# Mutating a nanobody against Trichomonas vaginalis profilin

The starting design is a 120-residue nanobody modelled against profilin, an actin-binding protein, from Trichomonas vaginalis.

Target sequence: MENILNEMIGKCAGAAIFSHTGIVWYTTPGFYTNTNEFRNFANVFVPNSKCVYDGISFQNQVYLTLSLSDEIYIGITNTSFAIMCKCKECIVFAYDENKITYDRLKQATVQLAQKIKENNLDSQDLGK

Starting nanobody: EVQLVESGGGLVQAGGSLRLSCAASGFTLSDSFDYWYRQAPGKEREWVAAINTFGRIIYADSVKGRFTISRDNSKNTVYLQMNSLKPEDTAVYYCNVIKLDSSDRIREYWGQGTQVTVSS

Modelled complex:
Amino acid sequence: MENILNEMIGKCAGAAIFSHTGIVWYTTPGFYTNTNEFRNFANVFVPNSKCVYDGISFQNQVYLTLSLSDEIYIGITNTSFAIMCKCKECIVFAYDENKITYDRLKQATVQLAQKIKENNLDSQDLGK
Amino acid sequence: EVQLVESGGGLVQAGGSLRLSCAASGFTLSDSFDYWYRQAPGKEREWVAAINTFGRIIYADSVKGRFTISRDNSKNTVYLQMNSLKPEDTAVYYCNVIKLDSSDRIREYWGQGTQVTVSS
Repeated sequence: MENILNEMIGKCAGAAIFSHTGIVWYTTPGFYTNTNEFRNFANVFVPNSKCVYDGISFQNQVYLTLSLSDEIYIGITNTSFAIMCKCKECIVFAYDENKITYDRLKQATVQLAQKIKENNLDSQDLGK
Repeated sequence: EVQLVESGGGLVQAGGSLRLSCAASGFTLSDSFDYWYRQAPGKEREWVAAINTFGRIIYADSVKGRFTISRDNSKNTVYLQMNSLKPEDTAVYYCNVIKLDSSDRIREYWGQGTQVTVSS
């Protein structure tokens, strides 16, 4: 199975795809976090999410919530930002340590999530 | 026209207090992400406090327990209450606002800064 995140390599510091229960499906090379962070990421889009108010913890940094919609989460620090896009069966996560890349990385992350939804890659075949 | 104007700086003795204000015009702060930064002479600018679009707050360790950030949407103003001031708090303090425009693009605004001087 090809790594669907190849489109993200070189566009951000790292990206991942994980299930709505926090199980990791794919990461870019060198991406690291712990299992508790992925489980907390999965809770971003649940009703009454505490992440709206608490933000998320990623690599020992607190990202405070800039925006949360039904399908897109954006969090920032003083130097970095993180974007999550909700798909049917998974979540696409990307981050970078330079805010100047925000518009391009957000567009790339949203486009990857849309590709997953449109091609049924967000289904049993992707997660098998 | 978008402006951020800081005020409330000045000279204060160690142990004293100051309240900084950052008033926004040309846009609303109710859905913004707000930082206070400071820059001491000869040093890099550093963040001090942040308040997100939903009212969640973080502080740098050096000011935790002494400084309080808040936002008053009715006055379109962000505040930094600084208590128990120390000489090392001497710096120019800057307001920084981040928000998304209607196309979900980041817009970042900076004020011109206000001087805080803490004498021993």

Numbering runs sequentially along each chain, with no antibody numbering scheme. All structures and outcomes here are model predictions, and none has been checked by experiment.

The nanobody sits over profilin's strand residues L64, L66 and I76, with F33 of CDR1 touching all three. Nearby, its Y35 and framework W47 meet the target's loop at N78. CDR2 hydrogen-bonds to the target backbone at T65 and L66 and reaches the helical residues V52 and Y53. CDR3 lies against another target helix, which carries K99, Y102, D103 and K106.

Each variant is made from the best design so far and compared with it.

## S32A/F33V

What happens when two neighbouring CDR1 residues shrink?

Prediction: The pair stabilizes the modelled complex by a large margin and is carried forward.

Binder position 32 makes no steady contact as either serine or alanine. V33 keeps the phenylalanine's packing against the target's L66 and I76 but gives up L64, and CDR2 loses some hydrogen bonds to the target backbone. These losses don't explain the gain. A compact valine may fit this hydrophobic surface more comfortably, though either mutation could be responsible.

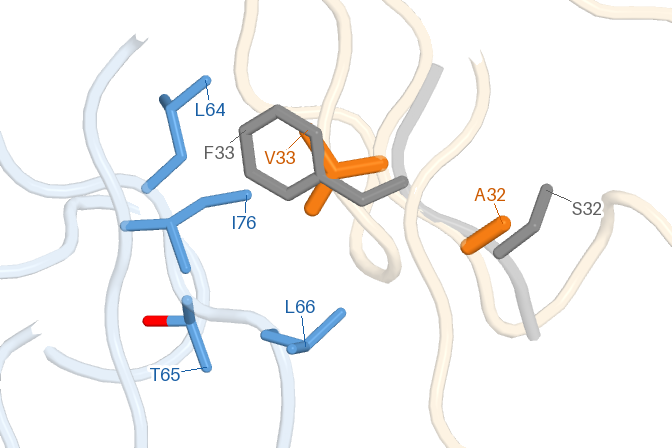
F33V and S32A near target L64, T65, L66 and I76, with old side chains in gray, new ones in orange and target residues in blue. In every panel, a dashed line is a polar contact in that particular model; only those that persist from model to model count as bonds in the text.

## N52H/L100F

How does the design respond to rings in CDR2 and CDR3?

Prediction: This variant is expected to be very harmful and is dropped.

Before the change, the binder's N52 rests against target L64, and its L100 against target L66 and Y102. Afterwards the model cannot place the nanobody with confidence, so there are no reliable new contacts to read. Crowding by either ring is one possible cause.

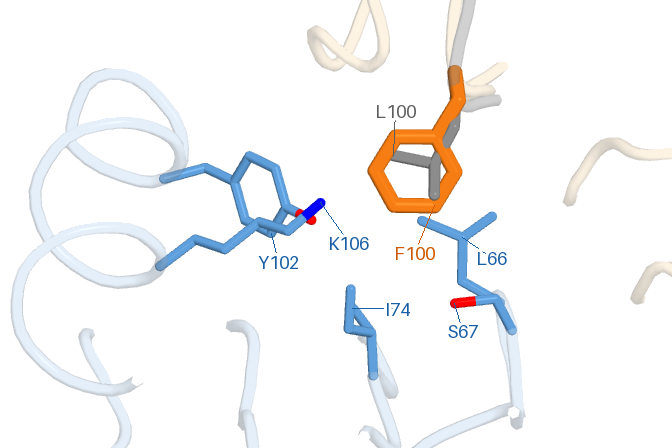
L100F with target L66, S67, I74, Y102 and K106.

## N52P/T53S

What do proline and serine do side by side in CDR2?

Prediction: The pair is predicted to be harmless but no better, so it is not kept.

The binder's P52 touches target L64 just as asparagine did, while S53 loses the threonine's hydrogen bond to the backbone of target T65. Binder R56 trades its packing for a backbone hydrogen bond with target Y53, and CDR3 adds some packing. These shifts may cancel out.

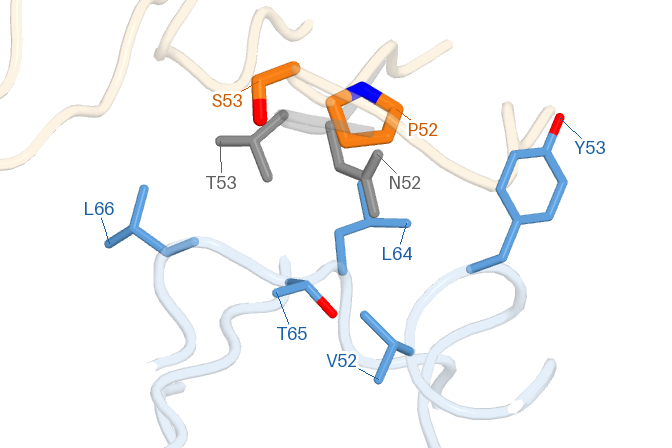
N52P and T53S with target V52, Y53, L64, T65 and L66.

## I98R/R105W

What if CDR3 gains an arginine at one position and swaps another for tryptophan?

Prediction: Binding is predicted to be severely impaired, and the variant is discarded.

Like the isoleucine before it, binder R98 touches target I76. It also hydrogen-bonds to the backbone of target T77 and N78, but brings a positive charge close to target K99. Binder W105 lies against target D103 and Q107 and cannot form the arginine's salt bridge to D103. Both electrostatic changes plausibly cost more than the new contacts return.

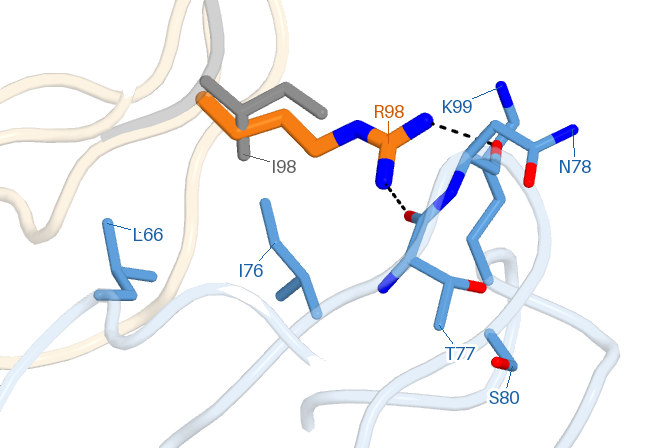
I98R with target L66, I76, T77, N78, S80 and K99.

## L100F/D104Q

How does phenylalanine at 100 fare alongside a neutral glutamine in CDR3?

Prediction: The modelled complex is strongly destabilized, so neither mutation stays.

Binder F100 keeps the leucine's contacts with target L66 and Y102 and extends to S67 and I74. Binder Q104 replaces a salt bridge to target K106 with a backbone hydrogen bond. A new salt bridge from binder E108 to target K99 does not rescue the variant. The lost charge pair may matter, but both variants containing F100 fare badly, which also casts suspicion on the ring.

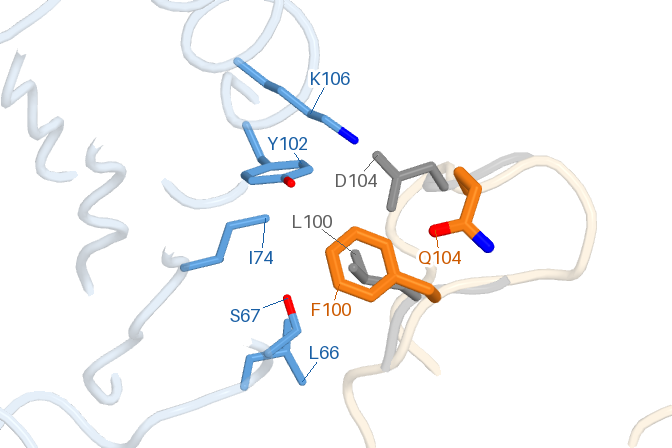
L100F and D104Q with target L66, S67, I74, Y102 and K106.

## V33L/R56Y

What comes of a longer side chain at 33 and an aromatic one at 56?

Prediction: Together they are predicted to impair binding, and they are set aside.

Binder L33 keeps target I76 but shifts from L66 to L64. Binder Y56 covers target Y53, D54 and L64 as arginine did, without its hydrogen bond to the D54 backbone. The binder's Y35 also loses its bond to the backbone of target T77. Similar packing with fewer polar contacts could account for the decline.

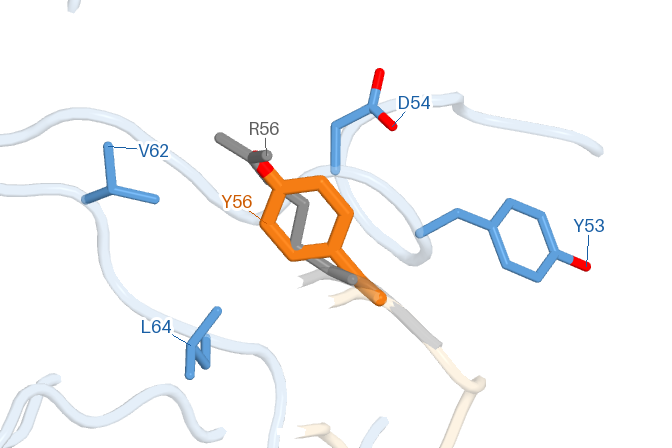
R56Y with target Y53, D54, V62 and L64.

## V33A/N52S

What is the effect of trimming one side chain in CDR1 and another in CDR2?

Prediction: Predicted binding is essentially unchanged, and the best design so far stands.

Binder A33 only grazes target L66 and I76, where valine packed, while S52 preserves the contact with target L64. The binder's Y35 picks up target L64 and T77, and its Y37 hydrogen-bonds to the backbone of target N78. These neighbours may make up for the smaller alanine.

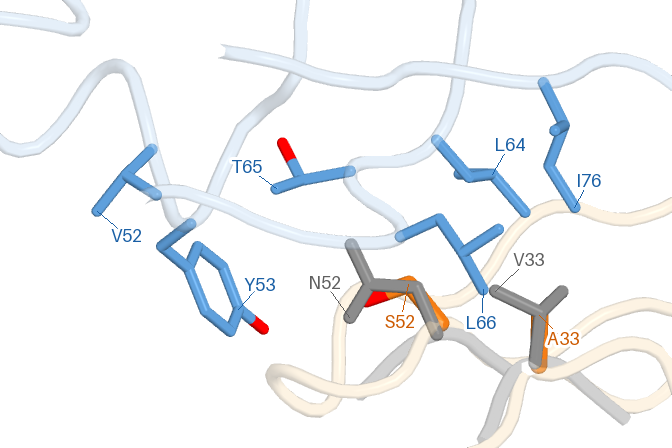
N52S and V33A with target V52, Y53, L64, T65, L66 and I76.

## R56D/I58T

What follows from a charge reversal and a more polar residue at the end of CDR2?

Prediction: The mutations are predicted to do substantial harm and are left behind.

Binder D56 retains only target Y53, losing the arginine's packing on D54 and L64 and its hydrogen bond to the D54 backbone. Binder T58 hardly reaches target L64, which isoleucine covered. Uncovering that leucine is probably costly, and an aspartate may be a poor neighbour for the acidic target D54.

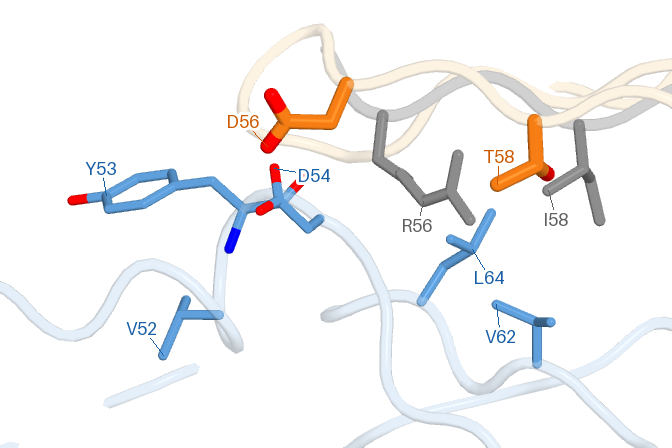
R56D and I58T with target V52, Y53, D54, V62 and L64.

## V33Y/F54P

What if CDR1 gains an aromatic ring while CDR2 loses one?

Prediction: A large loss of binding is expected, and the pair goes no further.

Binder V33 had been touching target L66 and I76, and F54 had covered target V52, Y53 and T65. The variant yields no trustworthy binding pose. Tyrosine might crowd the strands, and proline might distort CDR2 while removing a broad packing surface, but the two effects cannot be separated.

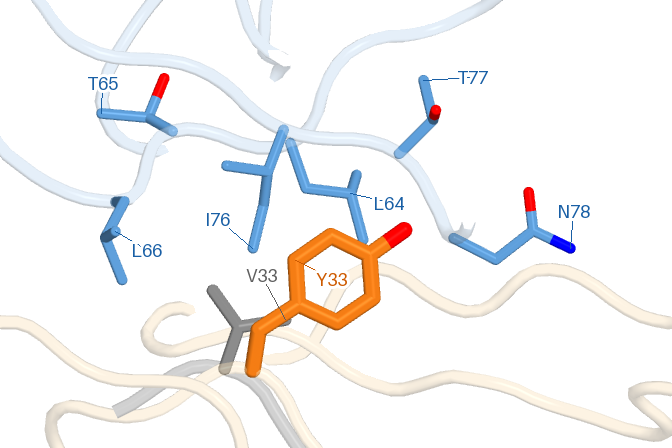
V33Y with target L64, T65, L66, I76, T77 and N78.

## Y35V/R105S

How do shorter side chains at 35 in CDR1 and 105 in CDR3 perform?

Prediction: This combination destabilizes the computed complex and is not adopted.

The binder's Y35 packed against target N78 and hydrogen-bonded to the backbone of T77 and N78, whereas valine merely brushes L64. Binder S105 still hydrogen-bonds to target D103, but the salt bridge is gone. Other packing around target L64 and N78 rearranges, apparently without replacing those polar interactions.

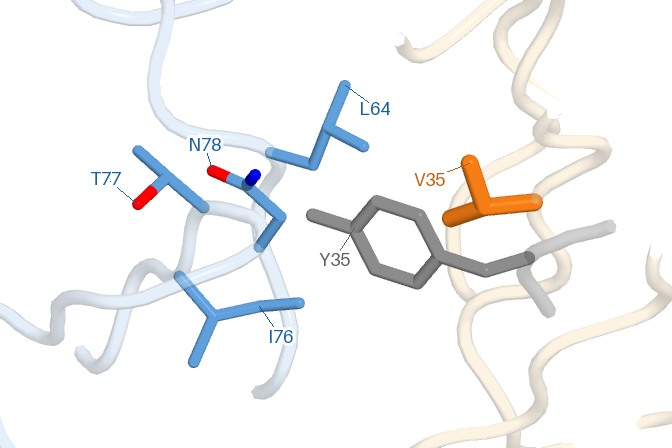
Y35V with target L64, I76, T77 and N78.

## R56W/D104Y

What happens when aromatics replace charged residues in CDR2 and CDR3?

Prediction: The swap is predicted to be harmful, so the best design so far remains.

Binder W56 keeps the arginine's contacts, including the bond to the target's D54 backbone, and adds target G55 and V62. Binder Y104 leans on target K106 and makes a backbone hydrogen bond with target Y102, but forms no salt bridge. That loss, shared with the D104Q variant, is a plausible cause, although binder F54 also slips off target V52.

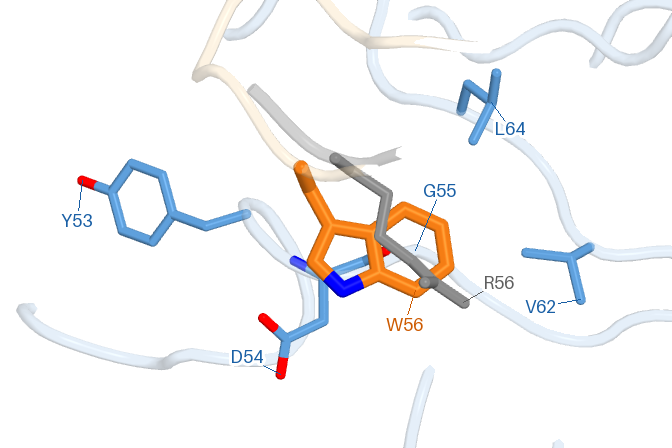
R56W with target Y53, D54, G55, V62 and L64.

## F54Y/I106L

What do two conservative substitutions in CDR2 and CDR3 change?

Prediction: They are predicted to improve binding, and both join the best design so far.

Binder Y54 covers target V52, Y53 and T65 just as phenylalanine did, and the adjacent binder G55 gains a backbone hydrogen bond to target Y53. Binder L106 keeps target Y102 and also reaches K99, whose long side chain offers a hydrocarbon surface. Small gains in fit at either site could explain the result.

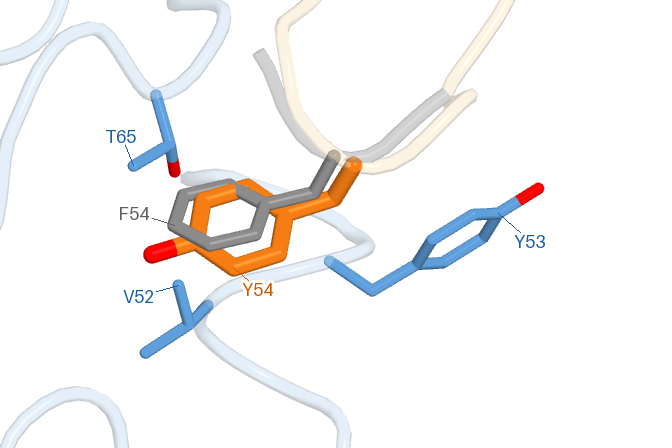
F54Y with target V52, Y53 and T65.

## D34V/N52S

How does serine at 52 do when paired with an aspartate-to-valine change in CDR1?

Prediction: This pair is expected to be helpful, and it is carried forward.

Binder position 34 has no steady target contact before or after, and S52 touches target L64 as asparagine did. The new feature is a backbone-to-backbone hydrogen bond between binder T53 and target T65. Valine may act indirectly by supporting the nanobody's own structure. N52S also appeared in a neutral variant with V33A, so its share is uncertain.

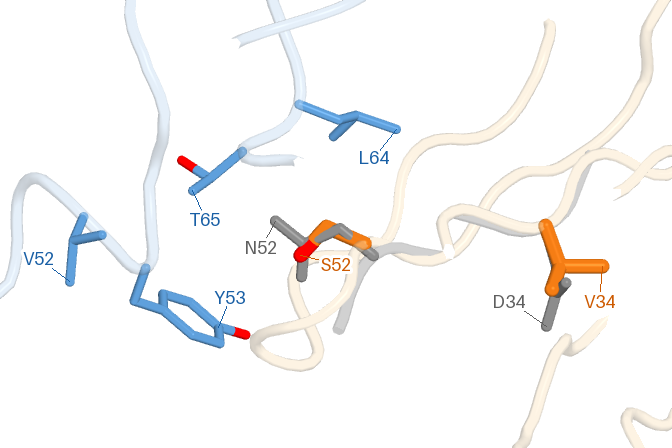
N52S and D34V with target V52, Y53, L64 and T65.

## D31E/T53R

What comes of longer, charged side chains at 31 in CDR1 and 53 in CDR2?

Prediction: The computed effect is neutral, and the mutations are not retained.

Binder D31 only skimmed target L66, and glutamate makes no steady contact. Binder R53 keeps the threonine's packing on target L66 and its bond to that residue's backbone, but loses the hydrogen bonds to target T65. Binder G55 also loses its bond to target Y53. These particular bonds seem dispensable here.

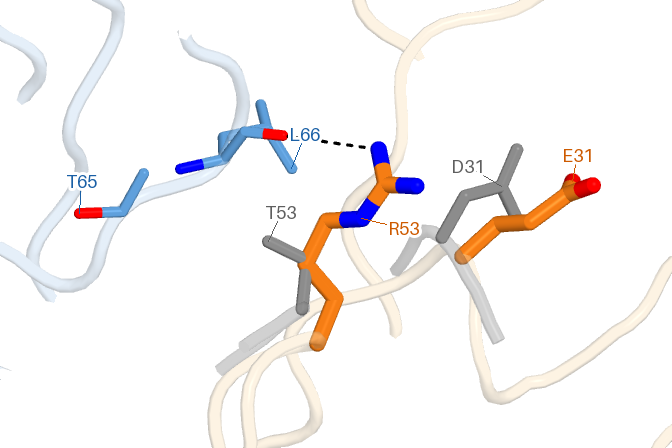
T53R and D31E with target T65 and L66.

## Y35R/G55R

How does the interface respond to new arginines in CDR1 and CDR2?

Prediction: They are predicted to destabilize the complex greatly and are rejected.

Binder R35 hydrogen-bonds to the backbone of target T77, but loses the tyrosine's hold on N78 and sits near the positive target K99. Binder R55 makes no steady contact, losing the glycine's bond to target Y53, and binder T53 lets go of target T65 and L66. Charge repulsion, as suspected with I98R, and a disturbed CDR2 backbone may both contribute.

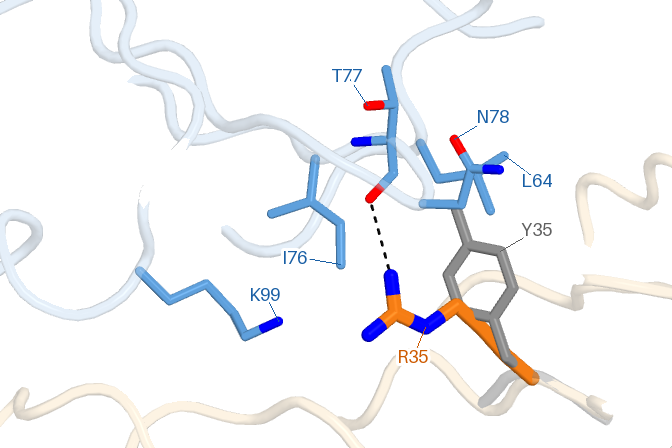
Y35R with target L64, I76, T77, N78 and K99.

## V33W/T53L

What do larger hydrophobic residues do at 33 in CDR1 and 53 in CDR2?

Prediction: Modelled binding is badly impaired, and the variant is not kept.

In the best design so far, binder V33 touches target L64, L66 and I76. Tryptophan keeps these and adds packing and a hydrogen bond to the backbone at target T65. Binder L53, however, loses the threonine's hydrogen bonds and scarcely meets target L66, while binder L106 leaves target K99. The bulky ring may be pushing neighbouring loops out of place.

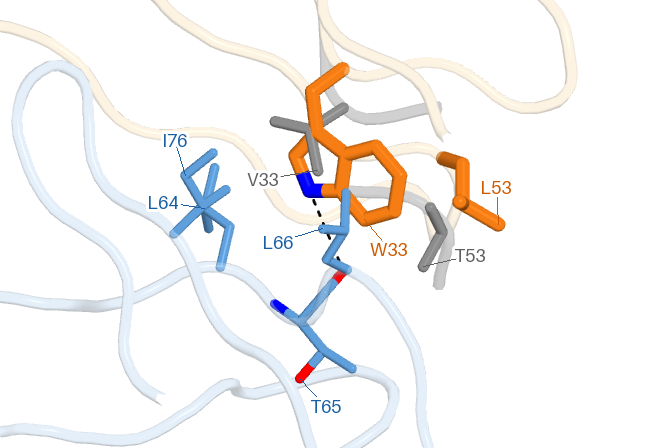
V33W and T53L with target L64, T65, L66 and I76.

## The resulting design

The best design overall carries S32A/F33V/D34V/N52S/F54Y/I106L. It is predicted to bind far better than the starting nanobody, with a confidently modelled interface.

Final nanobody: EVQLVESGGGLVQAGGSLRLSCAASGFTLSDAVVYWYRQAPGKEREWVAAISTYGRIIYADSVKGRFTISRDNSKNTVYLQMNSLKPEDTAVYYCNVIKLDSSDRLREYWGQGTQVTVSS

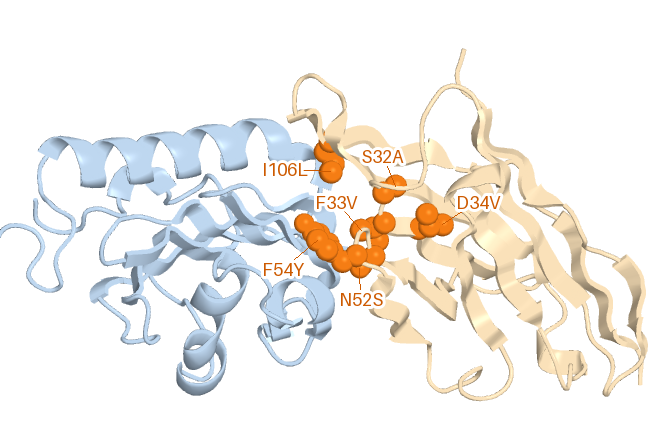
The whole final complex, with the target in pale blue, the binder in pale orange and side chains that differ from the start as orange spheres.

## What this target wants from a binder

Because every variant changes two positions, these preferences are inferences. Over the target's L64, L66 and I76, the predictions favor modest hydrophobic side chains: valine at binder 33, isoleucine at 58 and 98, and leucine at 100. Serine suits binder 52, and threonine at 53 hydrogen-bonds to the strand backbone, though serine and arginine appear tolerated there.

Around that patch, the predictions favor binder Y35 against the target's T77 and N78 loop, and binder Y54, G55 and R56 along the target's V52 to D54 helix. On the other helix, they favor binder L106 against target K99 and Y102, with salt bridges from binder D104 to target K106 and from binder R105 to target D103.

The predictions disfavor large rings at binder 33 or 100, new positive charges near target K99, removing either salt bridge, and shortening the side chains at binder 56 and 58 together. Extra contacts alone are a poor guide, since several bulkier variants touch more of profilin yet are predicted to bind less well.